Nanobody design against a bacterial acetyltransferase

A valine on a helix, flanked by charged residues, marks this site on a bacterial acetyltransferase. The binder was a 123-residue nanobody, numbered sequentially rather than by an antibody scheme. All structures were computed, and every change in binding reflects a model's assessment of the interface, not a measurement.

Target, possibly a single domain of the protein: MEGEVNLKNILKNLNPSLNEGRYVYCTVDNIDEIPFSKILFLFKETESITVVLRKEDAEAMNLGFSYVASWITLEVHSSLSAVGLTAKFSQALSDAGISCNVVAAYFHDHIFVDEKDEVKAIGVLNGLKR

Starting nanobody: QVQLVESGGGLVQAGGSLRLSCAASESLSNTDYVGWFRQAPGPEREFVATIFGIDDFTYYRNSVKGRFTISRDNAKNTVYLQMNNMKPEDTAVYYCAADDLSVPSSLGNHYYWGQGTQVTVSS

Co-folded model of the target and the binder:
Amino acid sequence: MEGEVNLKNILKNLNPSLNEGRYVYCTVDNIDEIPFSKILFLFKETESITVVLRKEDAEAMNLGFSYVASWITLEVHSSLSAVGLTAKFSQALSDAGISCNVVAAYFHDHIFVDEKDEVKAIGVLNGLKR
Amino acid sequence: QVQLVESGGGLVQAGGSLRLSCAASESLSNTDYVGWFRQAPGPEREFVATIFGIDDFTYYRNSVKGRFTISRDNAKNTVYLQMNNMKPEDTAVYYCAADDLSVPSSLGNHYYWGQGTQVTVSS
């Protein structure tokens, strides 16, 4: 499936969407410790396995975390080959004082921000359509 | 310091409507946005709707989109939440909140909060 490559068209149709719930970044040495259905995404690092999951699930499993995030999906279908998209929204969020944690997935880009910033982040991202 | 007072809460039958008001003690021109949050039994407040000062851009939690409408009256320093086709899951304490422009987002809490108004939707 091909995605949009024109930056102005992508930004005009960005359509940021705030997902339900709160998400946390944890580490585990053995991924079998966490049911697959609870994992939003993971990344295998040299030190350990980074796992992102619902805050309440992490608490139930006694997993430690220090960062509580809100999950925003950019509903536009952008090409992985598109130039400048990540730079544009990362700069805008940075200018507003918001830390931006990006996951470029198959269908959409996803952004994780501190839960306190979820509303401001939506406003900043919406402003990019101009 | 801005004070926010919510009103209009109460008991409503499923499918019914309520209108919440959030009156500010002074001009809301010093905020980027004003929004509504709610807290059902449980640990966390959830976002409901917000209206931004520039262009009156509005944004809604998906579960309320099409049923709830946020609006503002700058002359009265008041923001409204019109809640239609209400469902039992809308039962919560509703809080008005405004962005505190004197506190950078990177430094933590940047909201003024109201004291909340109870909304109960009976089946």

In the starting model, the target's V119 was surrounded by the binder's Y33, F37, F47, T50 and F52. Farther out, the binder's E44, D55 and R61 formed salt bridges with the target's K55, R130 and E20, respectively. Each trial edited the best design so far, called the template, which was initially this starting nanobody.

Trial 1. H110Q sharply reduced predicted binding. The binder's H110, in CDR3, had no steady contact with the target, yet with glutamine there the model could not place the nanobody reliably. The starting contacts did not explain this sensitivity.

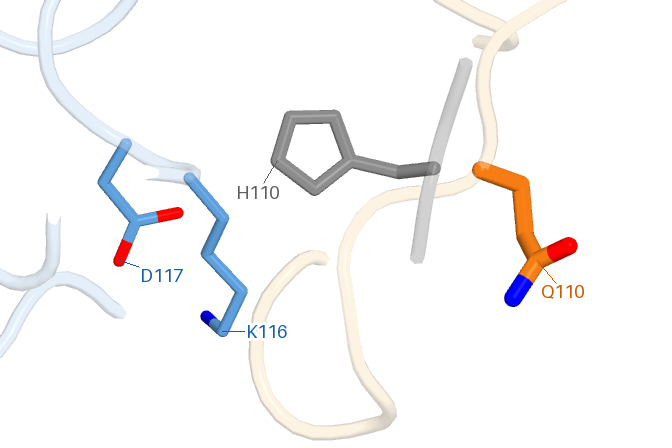
H110Q is shown with target K116 and D117, with the old side chain gray, the new one orange and the target's residues blue. Only one of the repeated predictions is pictured each time, with dashes for its possible hydrogen bonds; the text goes by what most predictions agree on, which may be fewer bonds.

Trial 2. F52N was predicted to destabilize the complex greatly. The CDR2 phenylalanine had rested against the target's V119 and G123, and the variant had no dependable binding position. Glycine leaves a flat patch of helix that a ring can cover, and the small, polar asparagine was probably a poor substitute.

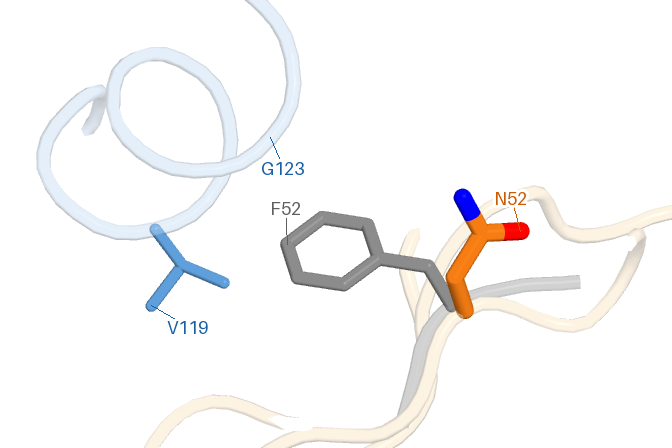
F52N is overlaid on the earlier pose, with target V119 and G123.

Trial 3. The predicted effect of H110V was strongly negative. Valine put a branched, nonpolar side chain at this CDR3 position, and the placement again became uncertain. Histidine had no persistent target contact to lose, so the cause remained unclear.

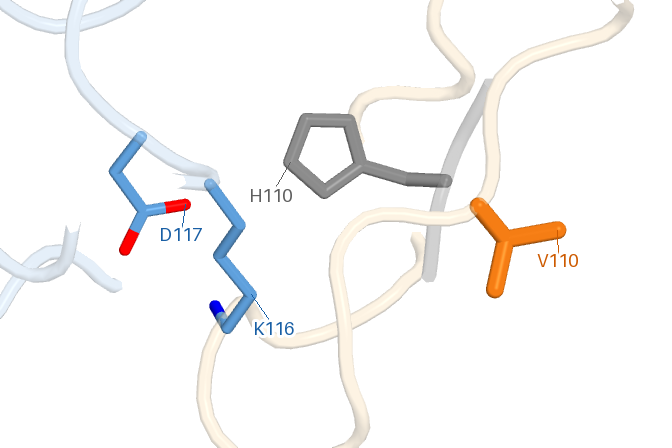
H110V is overlaid on the earlier pose, with target K116 and D117.

Trial 4. With F57Y and S105I, the nanobody was much less likely to bind, by the model. F57 in CDR2 had lain against the target's N126, while S105 in CDR3 had hydrogen-bonded to the target's K120 and, through its backbone, to K116. Tyrosine added a hydroxyl at one position and isoleucine removed one at the other. No clear binding arrangement emerged, and either edit could have been responsible.

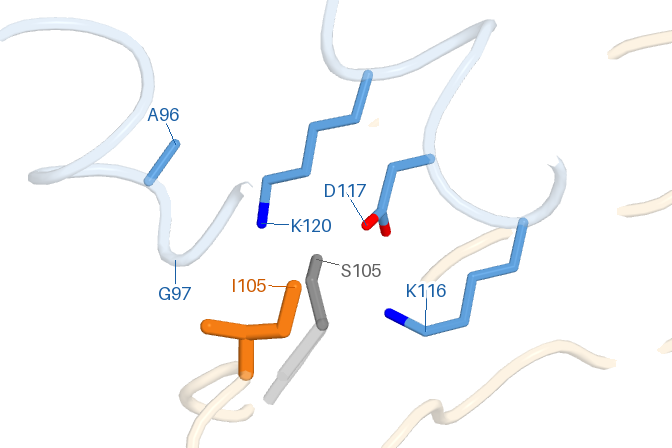
S105I is overlaid on the earlier pose, with target residues including K116, D117 and K120.

Trial 5. Y33G with S105R left predicted binding far lower. Glycine removed the CDR1 ring that had touched the target's V119 and K120, and arginine brought a long, positive side chain near the lysines that S105 had bonded to. Lost packing and charge repulsion were both plausible, but the model was too unsure of the complex to show either.

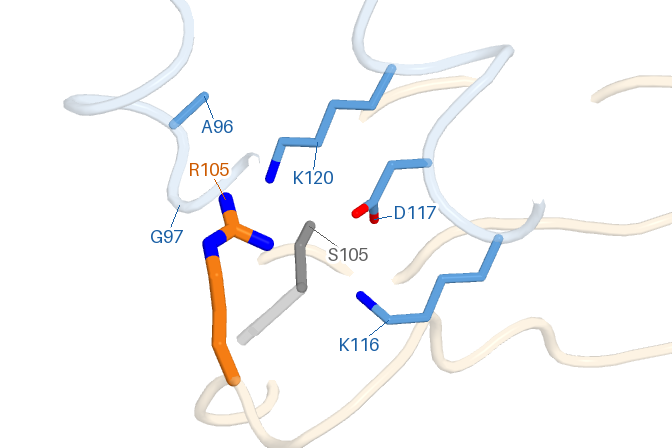
S105R is overlaid on the earlier pose, with target residues including K116, D117 and K120.

Trial 6. H110L made the nanobody far less likely to bind, by the model. Leucine, like glutamine and valine, left the docking unresolved. Since polar and nonpolar replacements fared alike, something particular to histidine may have supported CDR3, although the starting contacts offered no explanation.

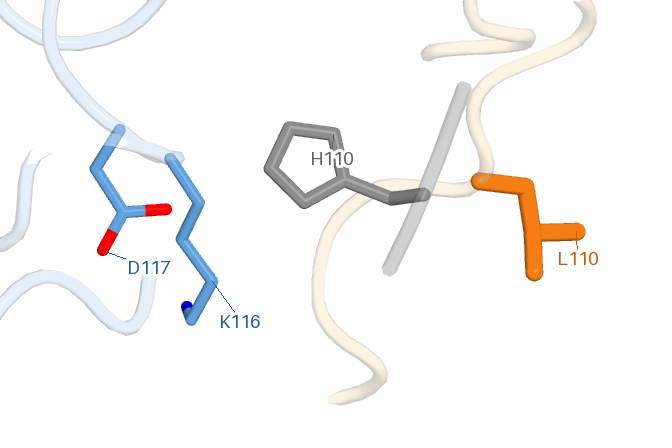
H110L is overlaid on the earlier pose, with target K116 and D117.

Trial 7. Together, D55P and S105V had a large negative predicted effect. Proline removed the CDR2 charge that had paired with the target's R130 and would also constrain the loop. Valine lacked the hydroxyl of S105, which had lain by the target's K116 and K120. The variant found no convincing position, and the two effects could not be separated.

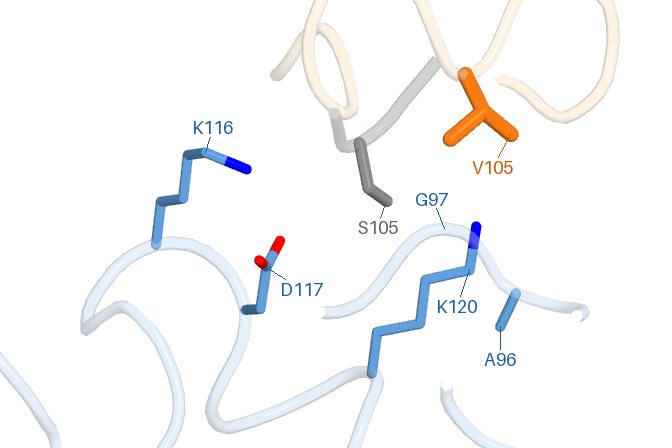
S105V is overlaid on the earlier pose, with target residues including K116, D117 and K120.

Trial 8. F52L and S105L were predicted to destabilize the complex severely. Leucine kept position 52 hydrophobic but gave up the flat ring over the target's V119 and G123. At 105 it put a greasy side chain among charged target residues. The placement was unreliable, and the pairing left open whether leucine alone could serve at 52.

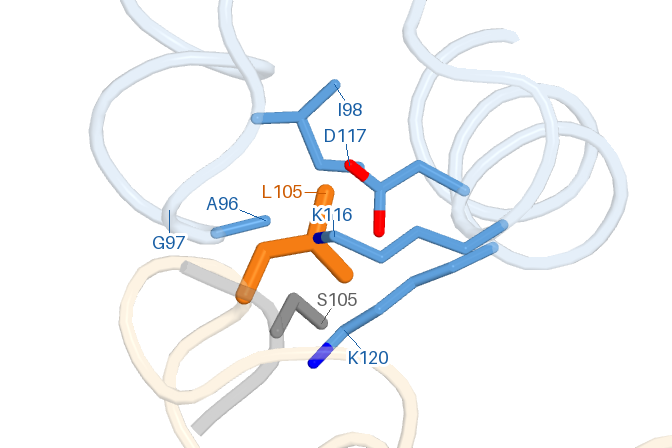
S105L is overlaid on the earlier pose, with target residues including A96, K116, D117 and K120.

Trial 9. Predicted binding fell steeply with F57H. The phenylalanine had leaned on the target's N126, whereas the histidine variant could not be docked with confidence. A smaller, more polar ring presumably covered this part of the helix less well.

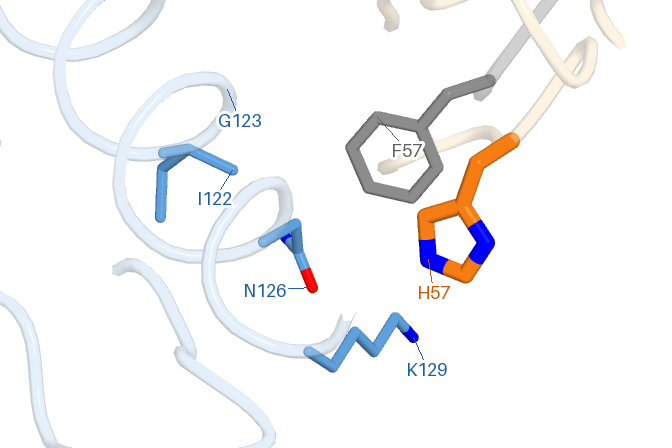
F57H is shown with target I122, G123, N126 and K129.

Trial 10. F52N combined with G108D was much less likely to bind, by the model. G108 in CDR3 had only grazed the target's K116. Aspartate might have complemented that lysine, but no trustworthy arrangement appeared. Losing the ring over V119 and G123 had already been enough for such a drop in trial 2, so little could be learned about G108D.

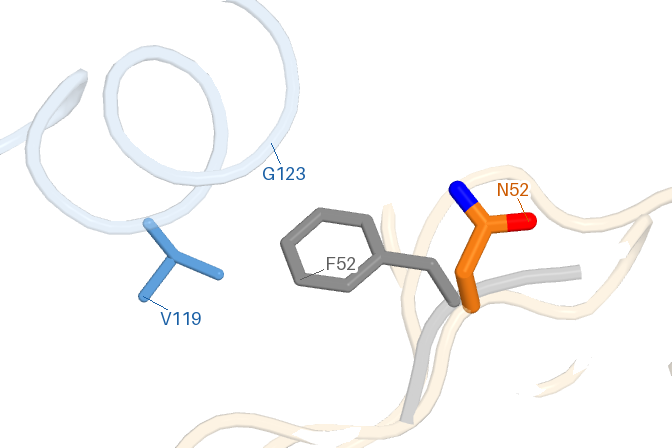
F52N is overlaid on the earlier pose, with target V119 and G123.

Trial 11. For D99E with S106R, the predicted effect was heavily negative. Both CDR3 residues had made only glancing contact, D99 with the target's K120 and S106 with its G97. Glutamate lengthened the acid, and arginine added bulk and positive charge near the target's K116. The binding position became uncertain, and such light original contacts did not account for it.

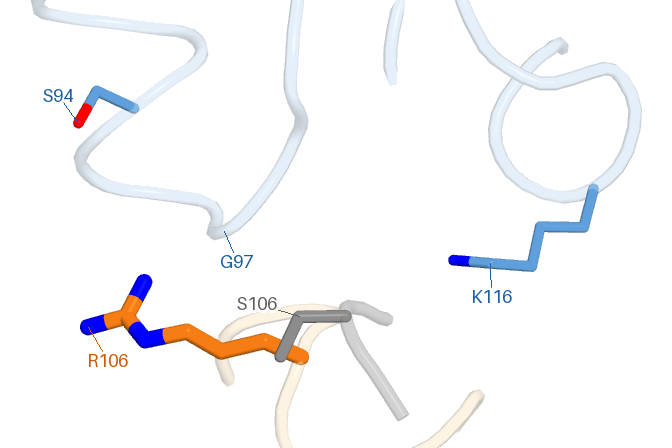
S106R is shown with target S94, G97 and K116.

Trial 12. F52D and H110K greatly reduced predicted binding. Aspartate replaced the ring over the target's V119 and G123 with a charge, an unlikely match for a nonpolar patch, and lysine replaced a histidine with no steady partner. The model settled on no clear complex. Both positions had been sensitive to single edits, so either could have contributed. The starting design remained the template.

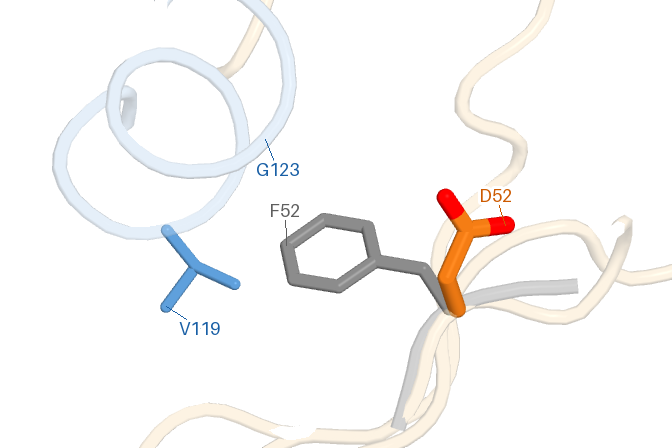
F52D is overlaid on the earlier pose, with target V119 and G123.

Trial 13. G53F and N109D greatly improved predicted binding, and both entered the template. Neither position, 53 in CDR2 or 109 in CDR3, touched the target steadily before or after. Nearby, however, the binder's H110 now engaged the target's K116 and D117, and F57 reached I122 as well as N126. The edits may have worked through loop shape, though neither was tested alone.

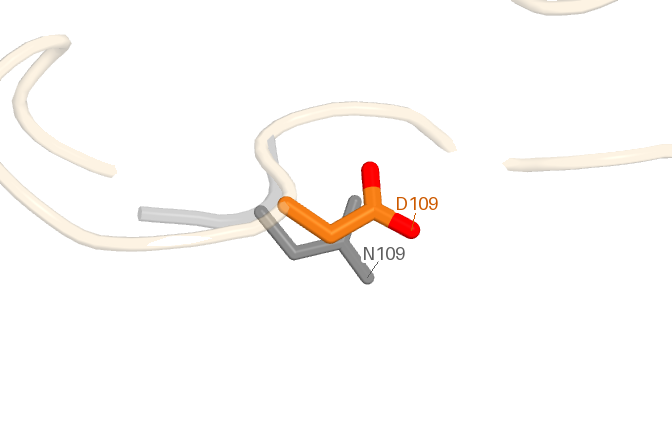
N109D is shown, with no target residue close enough to be drawn.

Trial 14. On the new template, H110Q was predicted to destabilize the complex. Here histidine had packed against the target's K116 and hydrogen-bonded to its backbone and to D117. Glutamine kept none of these contacts, suggesting that the ring's shape and the placement of its nitrogens mattered more than polarity alone. The template retained H110.

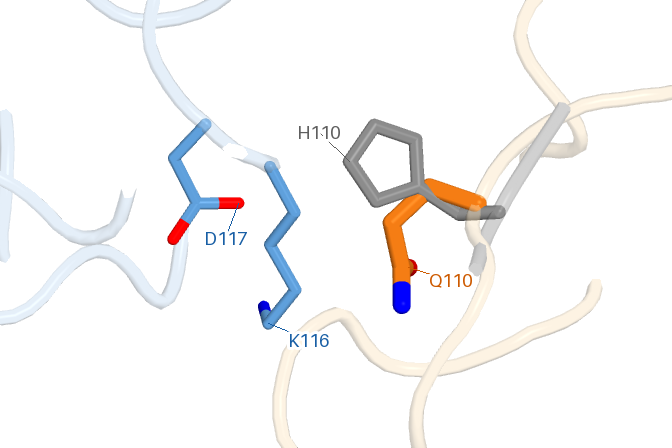
H110Q is shown with target K116 and D117.

Trial 15. F57L with G108Q had a negative predicted effect. F57 had covered the target's I122 and N126, but leucine only brushed N126, and glutamine at 108 lost glycine's faint contact with K116. The binder's Y59 let go of the target's L18, and S105 lost its backbone bond to K116. In exchange, the binder's Y33 bonded to the K120 backbone, F52 reached I122 and I54 met R130. These gains evidently did not compensate, and neither edit was kept.

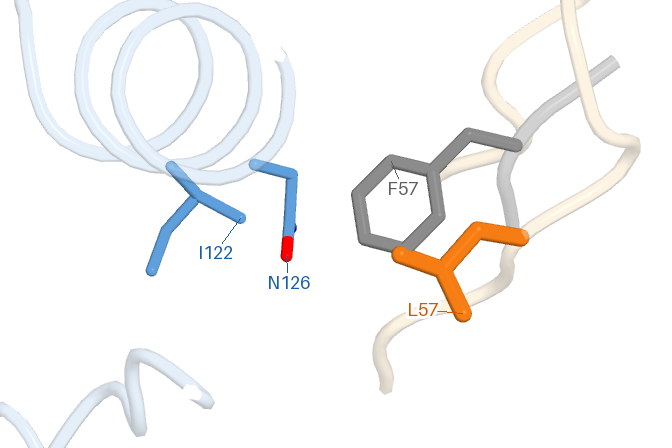
F57L is shown with target I122 and N126.

Trial 16. D32W was predicted to stabilize the complex and was carried forward. Neither aspartate nor tryptophan at this CDR1 position held a steady target contact, but CDR3 changed its grip on the target's K120. The binder's D99 formed a salt bridge with that lysine, L101 packed against it and the V103 backbone hydrogen-bonded to it. S105 gave up its bond to K120 and its backbone bond to K116. Tryptophan probably acted indirectly, perhaps by shifting the neighboring loop.

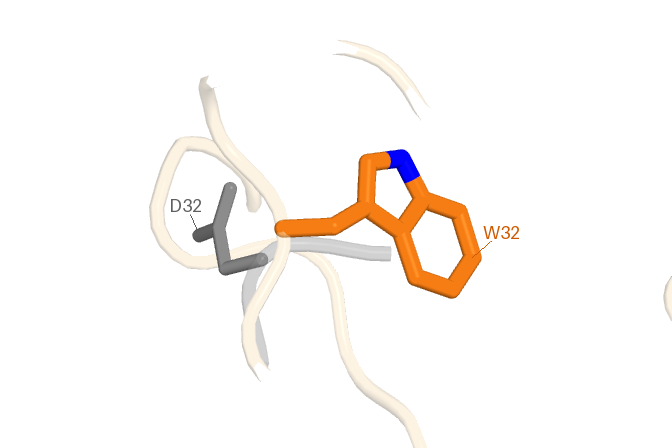
D32W is shown, with no target residue close enough to be drawn.

The best design carried D32W, G53F and N109D. Its interface was modelled with confidence, and its predicted binding was far better than at the start.

Final nanobody: QVQLVESGGGLVQAGGSLRLSCAASESLSNTWYVGWFRQAPGPEREFVATIFFIDDFTYYRNSVKGRFTISRDNAKNTVYLQMNNMKPEDTAVYYCAADDLSVPSSLGDHYYWGQGTQVTVSS

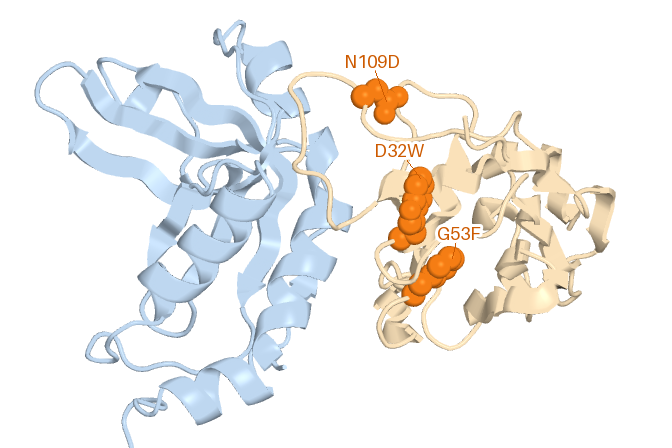
The final complex is shown with the target pale blue, the binder pale orange and the side chains that differ from the start as orange spheres.

On this target, the predictions favored a largely aromatic cover for the helix from V119 to N126. The binder's Y33, F37, F47, T50 and F52 enclosed V119, with F52 extending over G123. F57 covered I122 and N126, while Y59 packed on I122 and L18 and bonded to the L18 backbone. Smaller or more polar residues at 52 and 57 were disfavored, most clearly F52N and F57H, which were tested alone.

The charged end of that helix suited a polar CDR3. The binder's D99, L101 and the backbones of D100 and V103 held the target's K120. S105 and H110 bonded to K116 and D117, with S105 also meeting the A96 backbone and S106 bonding to K116. The binder's E44, D55 and R61 kept their salt bridges to K55, R130 and E20, though none was tested in isolation.

The predictions argued against replacing H110, and against hydrophobic or bulky positive residues at 105, although those came only in paired edits. They favored keeping the contact residues and exploring the loop positions beside them, since every retained edit lay where the binder made no steady contact with the target.